A tryptophan on a target helix, with an arginine one turn along, sat at the heart of this site on a carboxymuconolactone decarboxylase family protein. The binder was a 70-residue miniprotein.

Target sequence: MVMTVWDSTGLSPEDQPRFEYVNREQISDDLKEVFDSIVGSQRGVGTLSNGALPGPFNGWMYTDPEMARALDDIGMAIRSNTTNVPKTMKEVAICVIGAHFRSNVEFWAHSRIALAAGVRQDVLDSIYSGEEPSFHDTEEERHQKAAYDMAEEYLRNYRVSDGTYQGVLDLLGSEKSMIELVLVMGHYIGLATQLNILRVPNPGDKQFFTN

Starting binder: MPKSIFDFESEEDAVEDLFNFLKFAAKFGSIPYLLDPDKPFSFGNPDSPHYKLMKSYMGDDYDEFIEELR

Computed backbone of the complex, before any changes:
Amino acid sequence: MVMTVWDSTGLSPEDQPRFEYVNREQISDDLKEVFDSIVGSQRGVGTLSNGALPGPFNGWMYTDPEMARALDDIGMAIRSNTTNVPKTMKEVAICVIGAHFRSNVEFWAHSRIALAAGVRQDVLDSIYSGEEPSFHDTEEERHQKAAYDMAEEYLRNYRVSDGTYQGVLDLLGSEKSMIELVLVMGHYIGLATQLNILRVPNPGDKQFFTN
Amino acid sequence: MPKSIFDFESEEDAVEDLFNFLKFAAKFGSIPYLLDPDKPFSFGNPDSPHYKLMKSYMGDDYDEFIEELR
Repeated sequence: MVMTVWDSTGLSPEDQPRFEYVNREQISDDLKEVFDSIVGSQRGVGTLSNGALPGPFNGWMYTDPEMARALDDIGMAIRSNTTNVPKTMKEVAICVIGAHFRSNVEFWAHSRIALAAGVRQDVLDSIYSGEEPSFHDTEEERHQKAAYDMAEEYLRNYRVSDGTYQGVLDLLGSEKSMIELVLVMGHYIGLATQLNILRVPNPGDKQFFTN
Repeated sequence: MPKSIFDFESEEDAVEDLFNFLKFAAKFGSIPYLLDPDKPFSFGNPDSPHYKLMKSYMGDDYDEFIEELR
């Protein structure tokens, strides 16, 4: 079943996508290998109705194959090799980043991942609105709050205080876990940049952020 | 316009959103969490509102789709 191509005809001129979403037949043979790696090895990534890749992956098809491969490899590593950080911790941080940068695709996808993984709906609605969430005093939500606090502080100050850093480190229990969380954050800040500058529309029905 | 990021104007809109999301979801390293049978909003928990909605709309096609995600 092919993902619905998002219709941009109702968007204002400043919200229109920057480039044509090319399909598999419009790219070089070397890029087809990366295209197929994204689609064929990743059961959850479907093509749009015109056969193009959704989200940031379509823009990667405009790069040289070496760049597209490196981008896909880094994304897989961030998603598959950061298992020392609790899932809901990572998703709260990603949602804070997505909301801060007003990144439609990133916030759409990760708010839904977060909800399904167990982050409460009112926490996610608060992150969307820019209000500090009310976290419960449970082990899982103490981790989520720590991720929220660090992400929010970093995005406000471009630095994280020693107290905030140590608080997160104490909950995670290792420098390895802390580095994984930091790398996840940096990766999604980079994706927000791609999605926003290139004006990649949300493939779902909702556009959470406009202009 | 919906007041929550999870509210929709219709069940059809909600199903389309969730279906498009699930097709994306594997790239985000989330399939085990999306299908956790114990999470109240997971797509693998028969008691979840998301499961119930998707199953009612897709019938047996939902079971097949979920197995393809695993």

The structures were modelled, and every effect on binding came from a computed interface score rather than an experiment.

At the start, binder Asp17, Phe21 and Phe24 gathered around that tryptophan, target Trp108. Each step mutated the incumbent, meaning the best binder so far, and mutations were carried forward only where I say so.

Step 1 was p.Phe41Val, and computed binding went down. In a binder loop, Phe41 had rested against target Leu115. Valine met target Ala116 instead, and binder Lys39 left target Ala117, so the smaller side chain probably seated this loop less well.

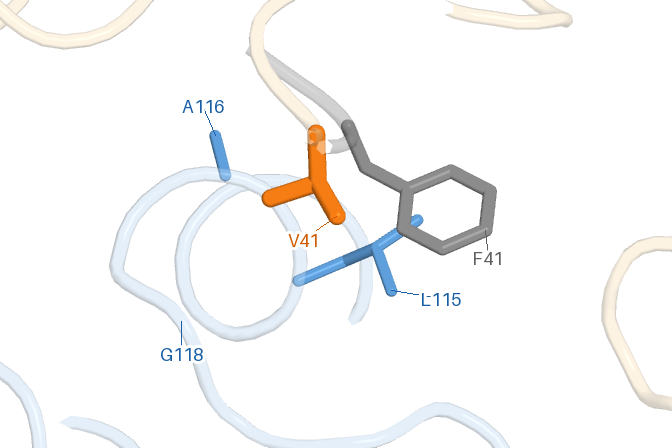
p.Phe41Val beside target Leu115, Ala116 and Gly118, with the old side chain gray, the new one orange and target residues blue. In every panel, a dashed line is a polar contact in that particular model; some don't hold up in repeat predictions, and the text doesn't count them.

Step 2, p.Phe41Leu, was inferior by the score. Leucine only grazed target Leu115, Ala116 and Gly118, and binder Lys39 again lost its contact. Hydrophobicity alone apparently could not replace the ring's reach and shape.

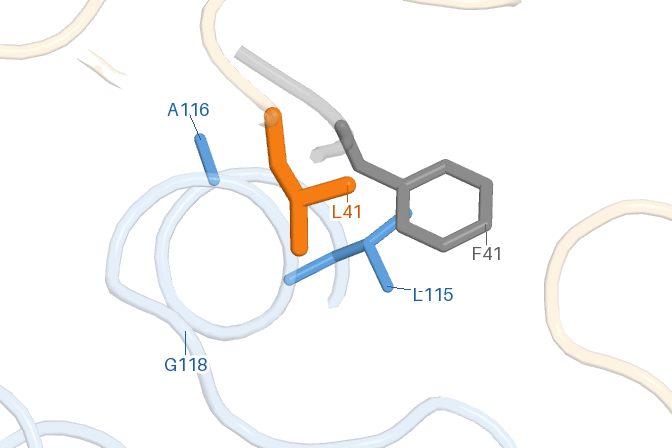
p.Phe41Leu with target Leu115, Ala116 and Gly118.

Step 3 introduced p.Ser4Asp, and predicted binding was weaker. Ser4, in the binder's N-terminal loop, had hydrogen-bonded to target Gln121 and Asp125, whereas aspartate merely brushed Gln121. A carboxylate cannot donate a hydrogen bond as a hydroxyl can, and Asp125 may also have repelled it.

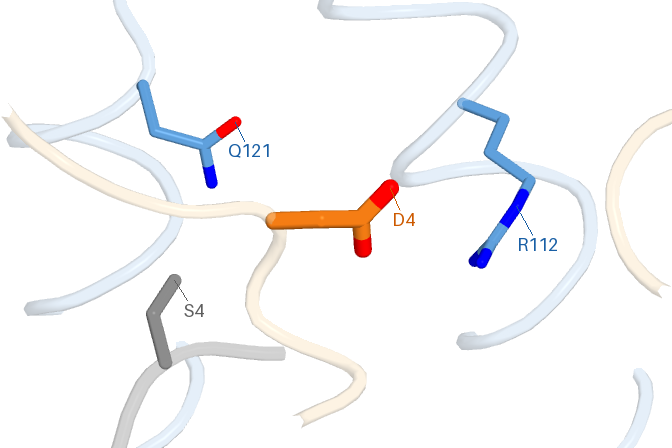
p.Ser4Asp near target Arg112 and Gln121, with the old binder overlaid on the new pose.

Step 4 combined p.Phe19Val, p.Lys23Pro and p.Ser42Phe, and the modelled interaction got much weaker. In the binder's first helix, Val19 and Pro23 gained contact with target Met3, while Phe42 in the loop found no steady partner. Proline may have strained the helix, and binder Phe21 did lose target Ala109, but no mutation was tested alone.

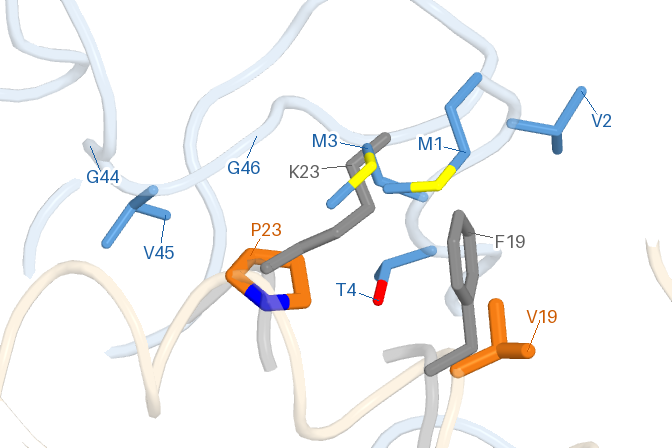
p.Lys23Pro and p.Phe19Val near target Met3 and Val45.

With p.Ile5Met, p.Leu22Thr and p.Glu68Asp in step 5, computed binding went down sharply. Binder Ile5 had nestled among target Phe107, Leu124, Tyr128 and Phe208. Methionine traded Tyr128 for target Ser111, and its backbone hydrogen bond moved from target Asp125 to Arg112. The other mutations, both in helices, hardly met the target but could have affected the fold.

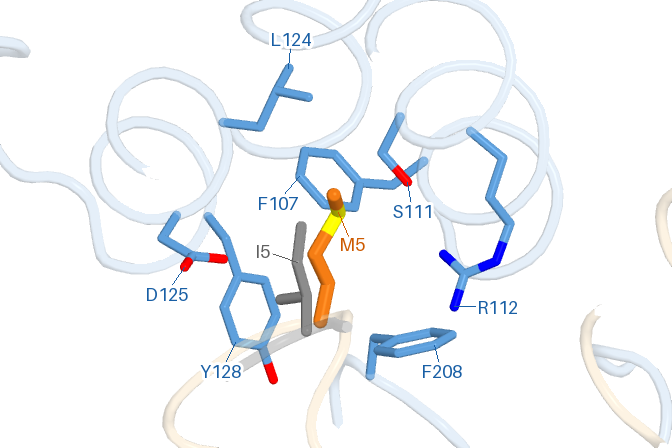
p.Ile5Met among target Phe107, Ser111, Leu124 and Tyr128.

Step 6, p.Phe43Tyr, left predicted binding about the same. This binder loop residue stayed against target Ala116 and added a hydrogen bond to the backbone of target Arg112. Binder Phe6 meanwhile lost target Ser111, Gln121 and Leu124, perhaps cancelling the gain.

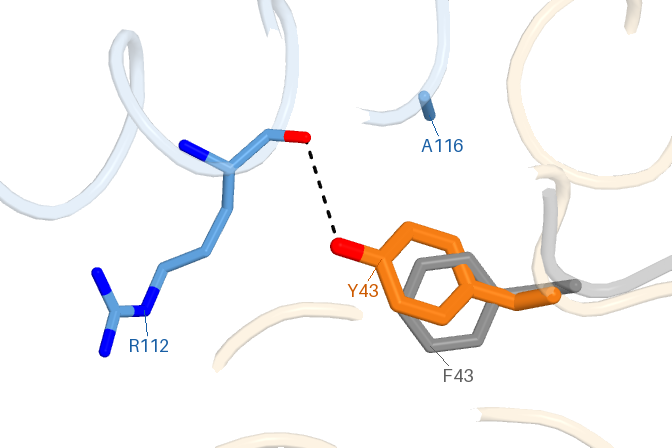
p.Phe43Tyr with target Arg112 and Ala116.

Step 7 tried p.Lys23Asn, and computed binding was essentially unchanged. Lysine and asparagine alike only skimmed the target loop around Val45, suggesting that little depended on this side chain.

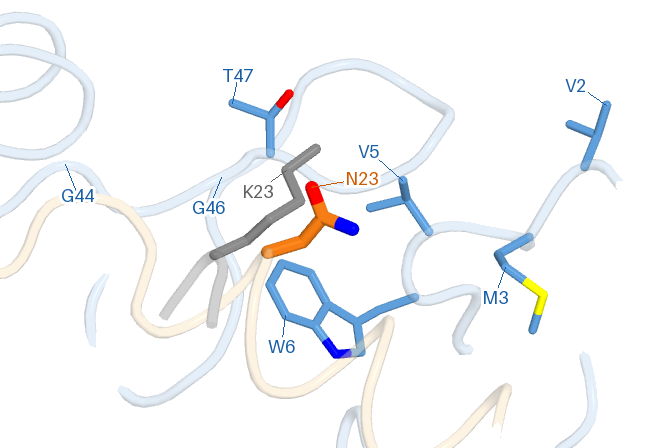
p.Lys23Asn near target Gly44, Gly46 and Thr47.

Step 8, p.Ile5Gln, came out roughly level by the score. Glutamine kept target Phe107 and Tyr128 but gave up Leu124, Phe208 and the backbone bond to Asp125. Its new hydrogen bonds to target Ser111 and Arg112 may have compensated.

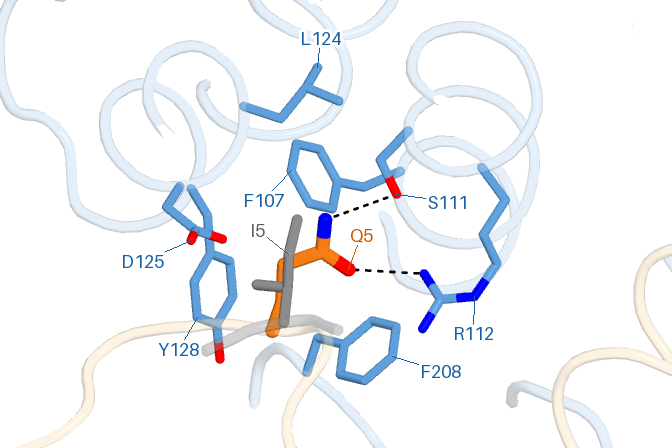
p.Ile5Gln among target Phe107, Ser111, Arg112 and Tyr128.

Step 9 was p.Phe28Asp, and the modelled interaction got stronger. In the loop after the binder's first helix, phenylalanine had leaned on target Arg79. Aspartate kept that contact and added a salt bridge, so matching the charge probably helped. This design became the incumbent.

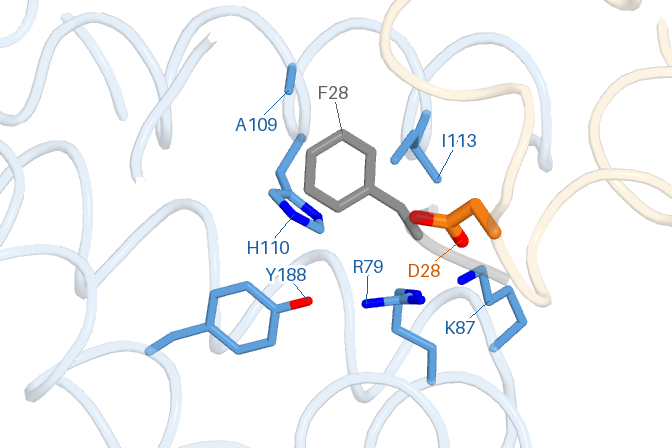
p.Phe28Asp with target Arg79, Lys87 and His110.

Step 10 brought p.Lys23Arg, p.Phe24Tyr and p.Ser42Gly, and computed binding went up. Binder Phe24 had lain against target Pro54, Phe57, Val105, Trp108 and Ala109. Tyrosine shifted toward target Trp6 and Ile113 and hydrogen-bonded to His110, while binder Arg23 and Gly42 made only glancing contact. Tyrosine is the tempting explanation, but the mutations were never separated. All three were carried forward.

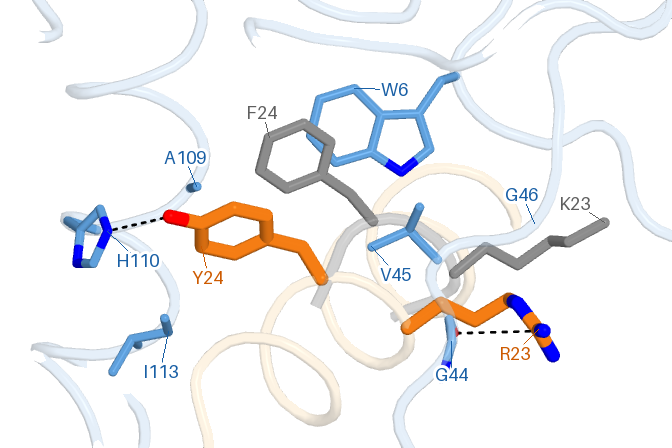
p.Phe24Tyr and p.Lys23Arg with target Trp6, Val45, His110 and Ile113.

After p.Asp17Phe in step 11, predicted binding was far weaker. From the binder's first helix, Asp17 had hydrogen-bonded to target Trp108 and formed a salt bridge with Arg112. Phenylalanine can do neither, which likely mattered, although the mutant could not be placed reliably enough to read its contacts.

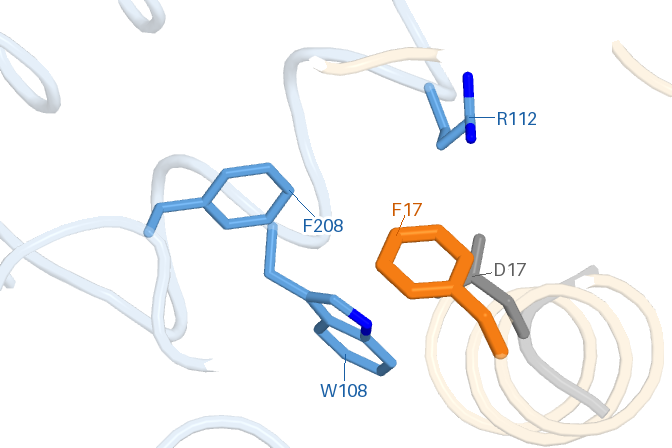
p.Asp17Phe near target Trp108, Arg112 and Phe208.

Step 12 joined p.Gly29Asn, p.Tyr33Leu and p.Arg70Glu, and the result was inferior by the score. Binder Asn29 gained a hydrogen bond to target Ser80, and Leu33, in the binder's second helix, kept target Lys87 and added Ala117. The binder's C-terminal residue lost its faint touch on target Gln42, and binder Tyr24 left target His110. These contacts did not single out a cause.

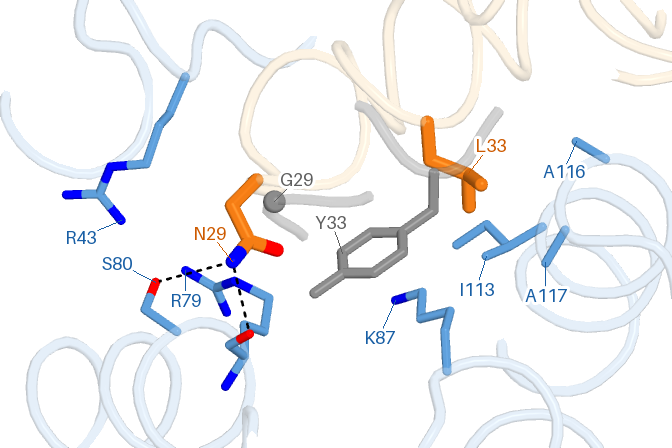
p.Tyr33Leu and p.Gly29Asn with target Ser80, Lys87 and Ala117.

Step 13 was p.Met58Trp, and computed binding went down steeply. Either side chain, on the binder's third helix, touched target Met1, but binder Tyr24 now lost target His110 and Ile113. The extra bulk may have shifted the binder, though the contacts did not explain so large a drop.

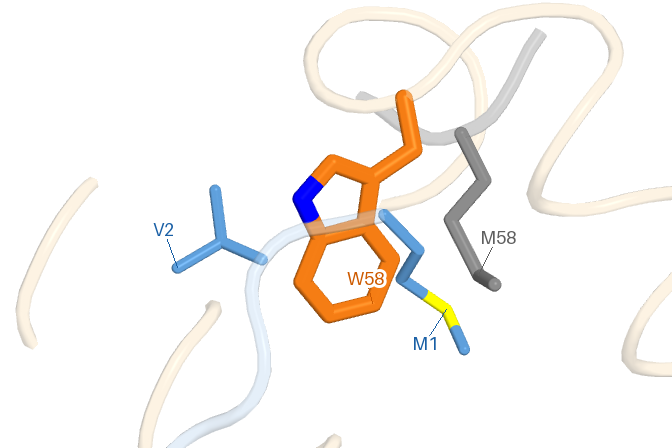
p.Met58Trp beside target Met1 and Val2.

In step 14, p.Ile5Leu made the modelled interaction much weaker. Leucine kept isoleucine's aromatic neighbours and added target Ser111 and Leu124, while its backbone bond switched from target Asp125 to Arg112. Glutamine had lost the Asp125 bond harmlessly, so that alone was no explanation. Distant losses, including binder Ala25 from target Ile113 and binder Leu34 from target Ala117, hinted at a wider shift.

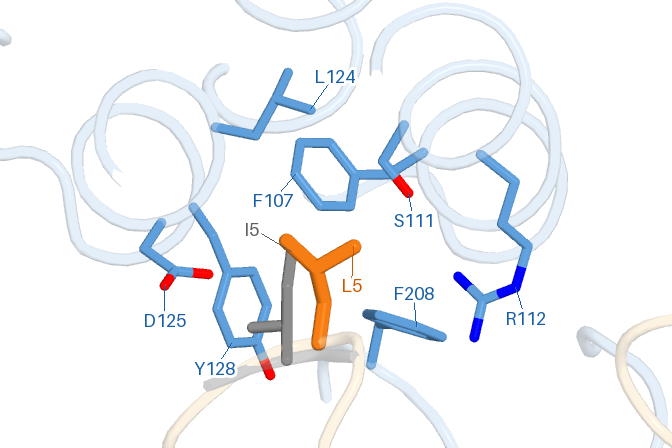
p.Ile5Leu among target Phe107, Arg112, Asp125, Tyr128 and Phe208.

Step 15 tried p.Phe41Ile, which was far inferior by the score. Isoleucine retained target Leu115 and added Ala116, while binder Tyr24 came away from target His110 and Ile113. Simply touching Leu115 was evidently not enough. Taken with valine and leucine, this suggested that the flat aromatic ring mattered.

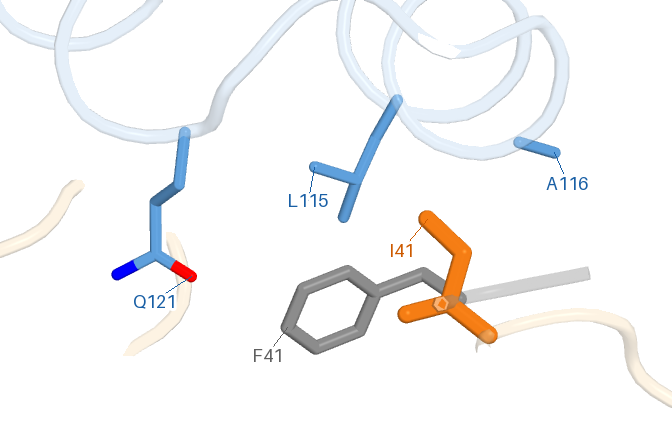
p.Phe41Ile with target Leu115, Ala116 and Gln121.

Step 16 introduced p.Ser30Glu, and predicted binding was stronger. In the binder's second helix, serine had hydrogen-bonded to target Lys87 and touched Ile113. Glutamate formed a salt bridge with Lys87 and lay against target Arg79, apparently outweighing the nearby negative charge of target Glu91. Binder Tyr24 lost its bond to target His110 here too, so that bond seemed dispensable. The mutation was kept.

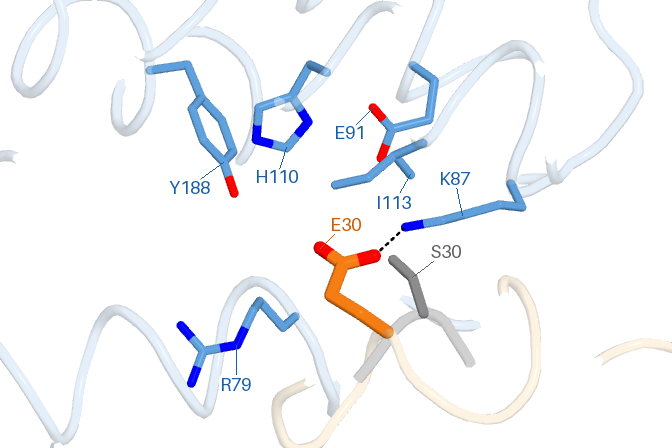
p.Ser30Glu with target Arg79, Lys87 and Glu91.

That incumbent was the best design overall, with far stronger predicted binding than the start. It carried p.Lys23Arg, p.Phe24Tyr, p.Phe28Asp, p.Ser30Glu and p.Ser42Gly.

Final binder: MPKSIFDFESEEDAVEDLFNFLRYAAKDGEIPYLLDPDKPFGFGNPDSPHYKLMKSYMGDDYDEFIEELR

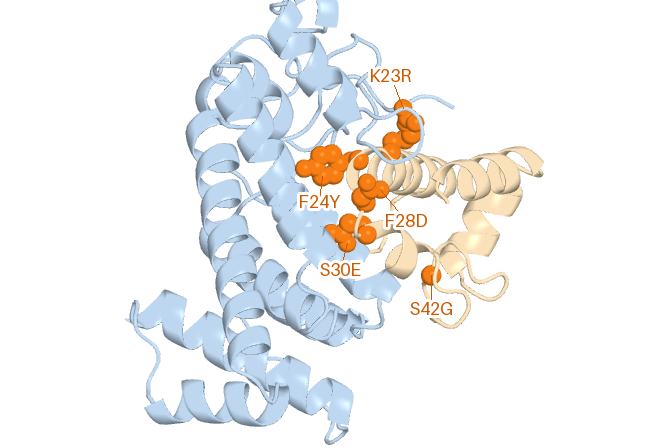
The final complex, with the target pale blue, the binder pale orange and side chains that differ from the start as orange spheres.

For this target, the predictions favored acidic binder residues facing basic ones: Asp17 at target Arg112 and neighbouring Trp108, Glu30 at target Lys87, and Asp28 at target Arg79, although its salt bridge ended up with target Arg43. Binder aromatics covered the hydrophobic surface, with Phe21 and Tyr24 around target Trp108, and Phe6 and Phe41 on target Leu115. The case for binder Phe6 and Phe21 rested on contacts alone. Near the binder's N terminus, the models favored a hydrogen-bonding serine at position 4 and accepted isoleucine or glutamine at 5.

The predictions argued against aliphatic replacements at binder position 41, aspartate at 4, leucine at 5, phenylalanine at 17 and tryptophan at 58. Proline in the first helix and methionine at 5 were also suspect, though each was tried only alongside other mutations.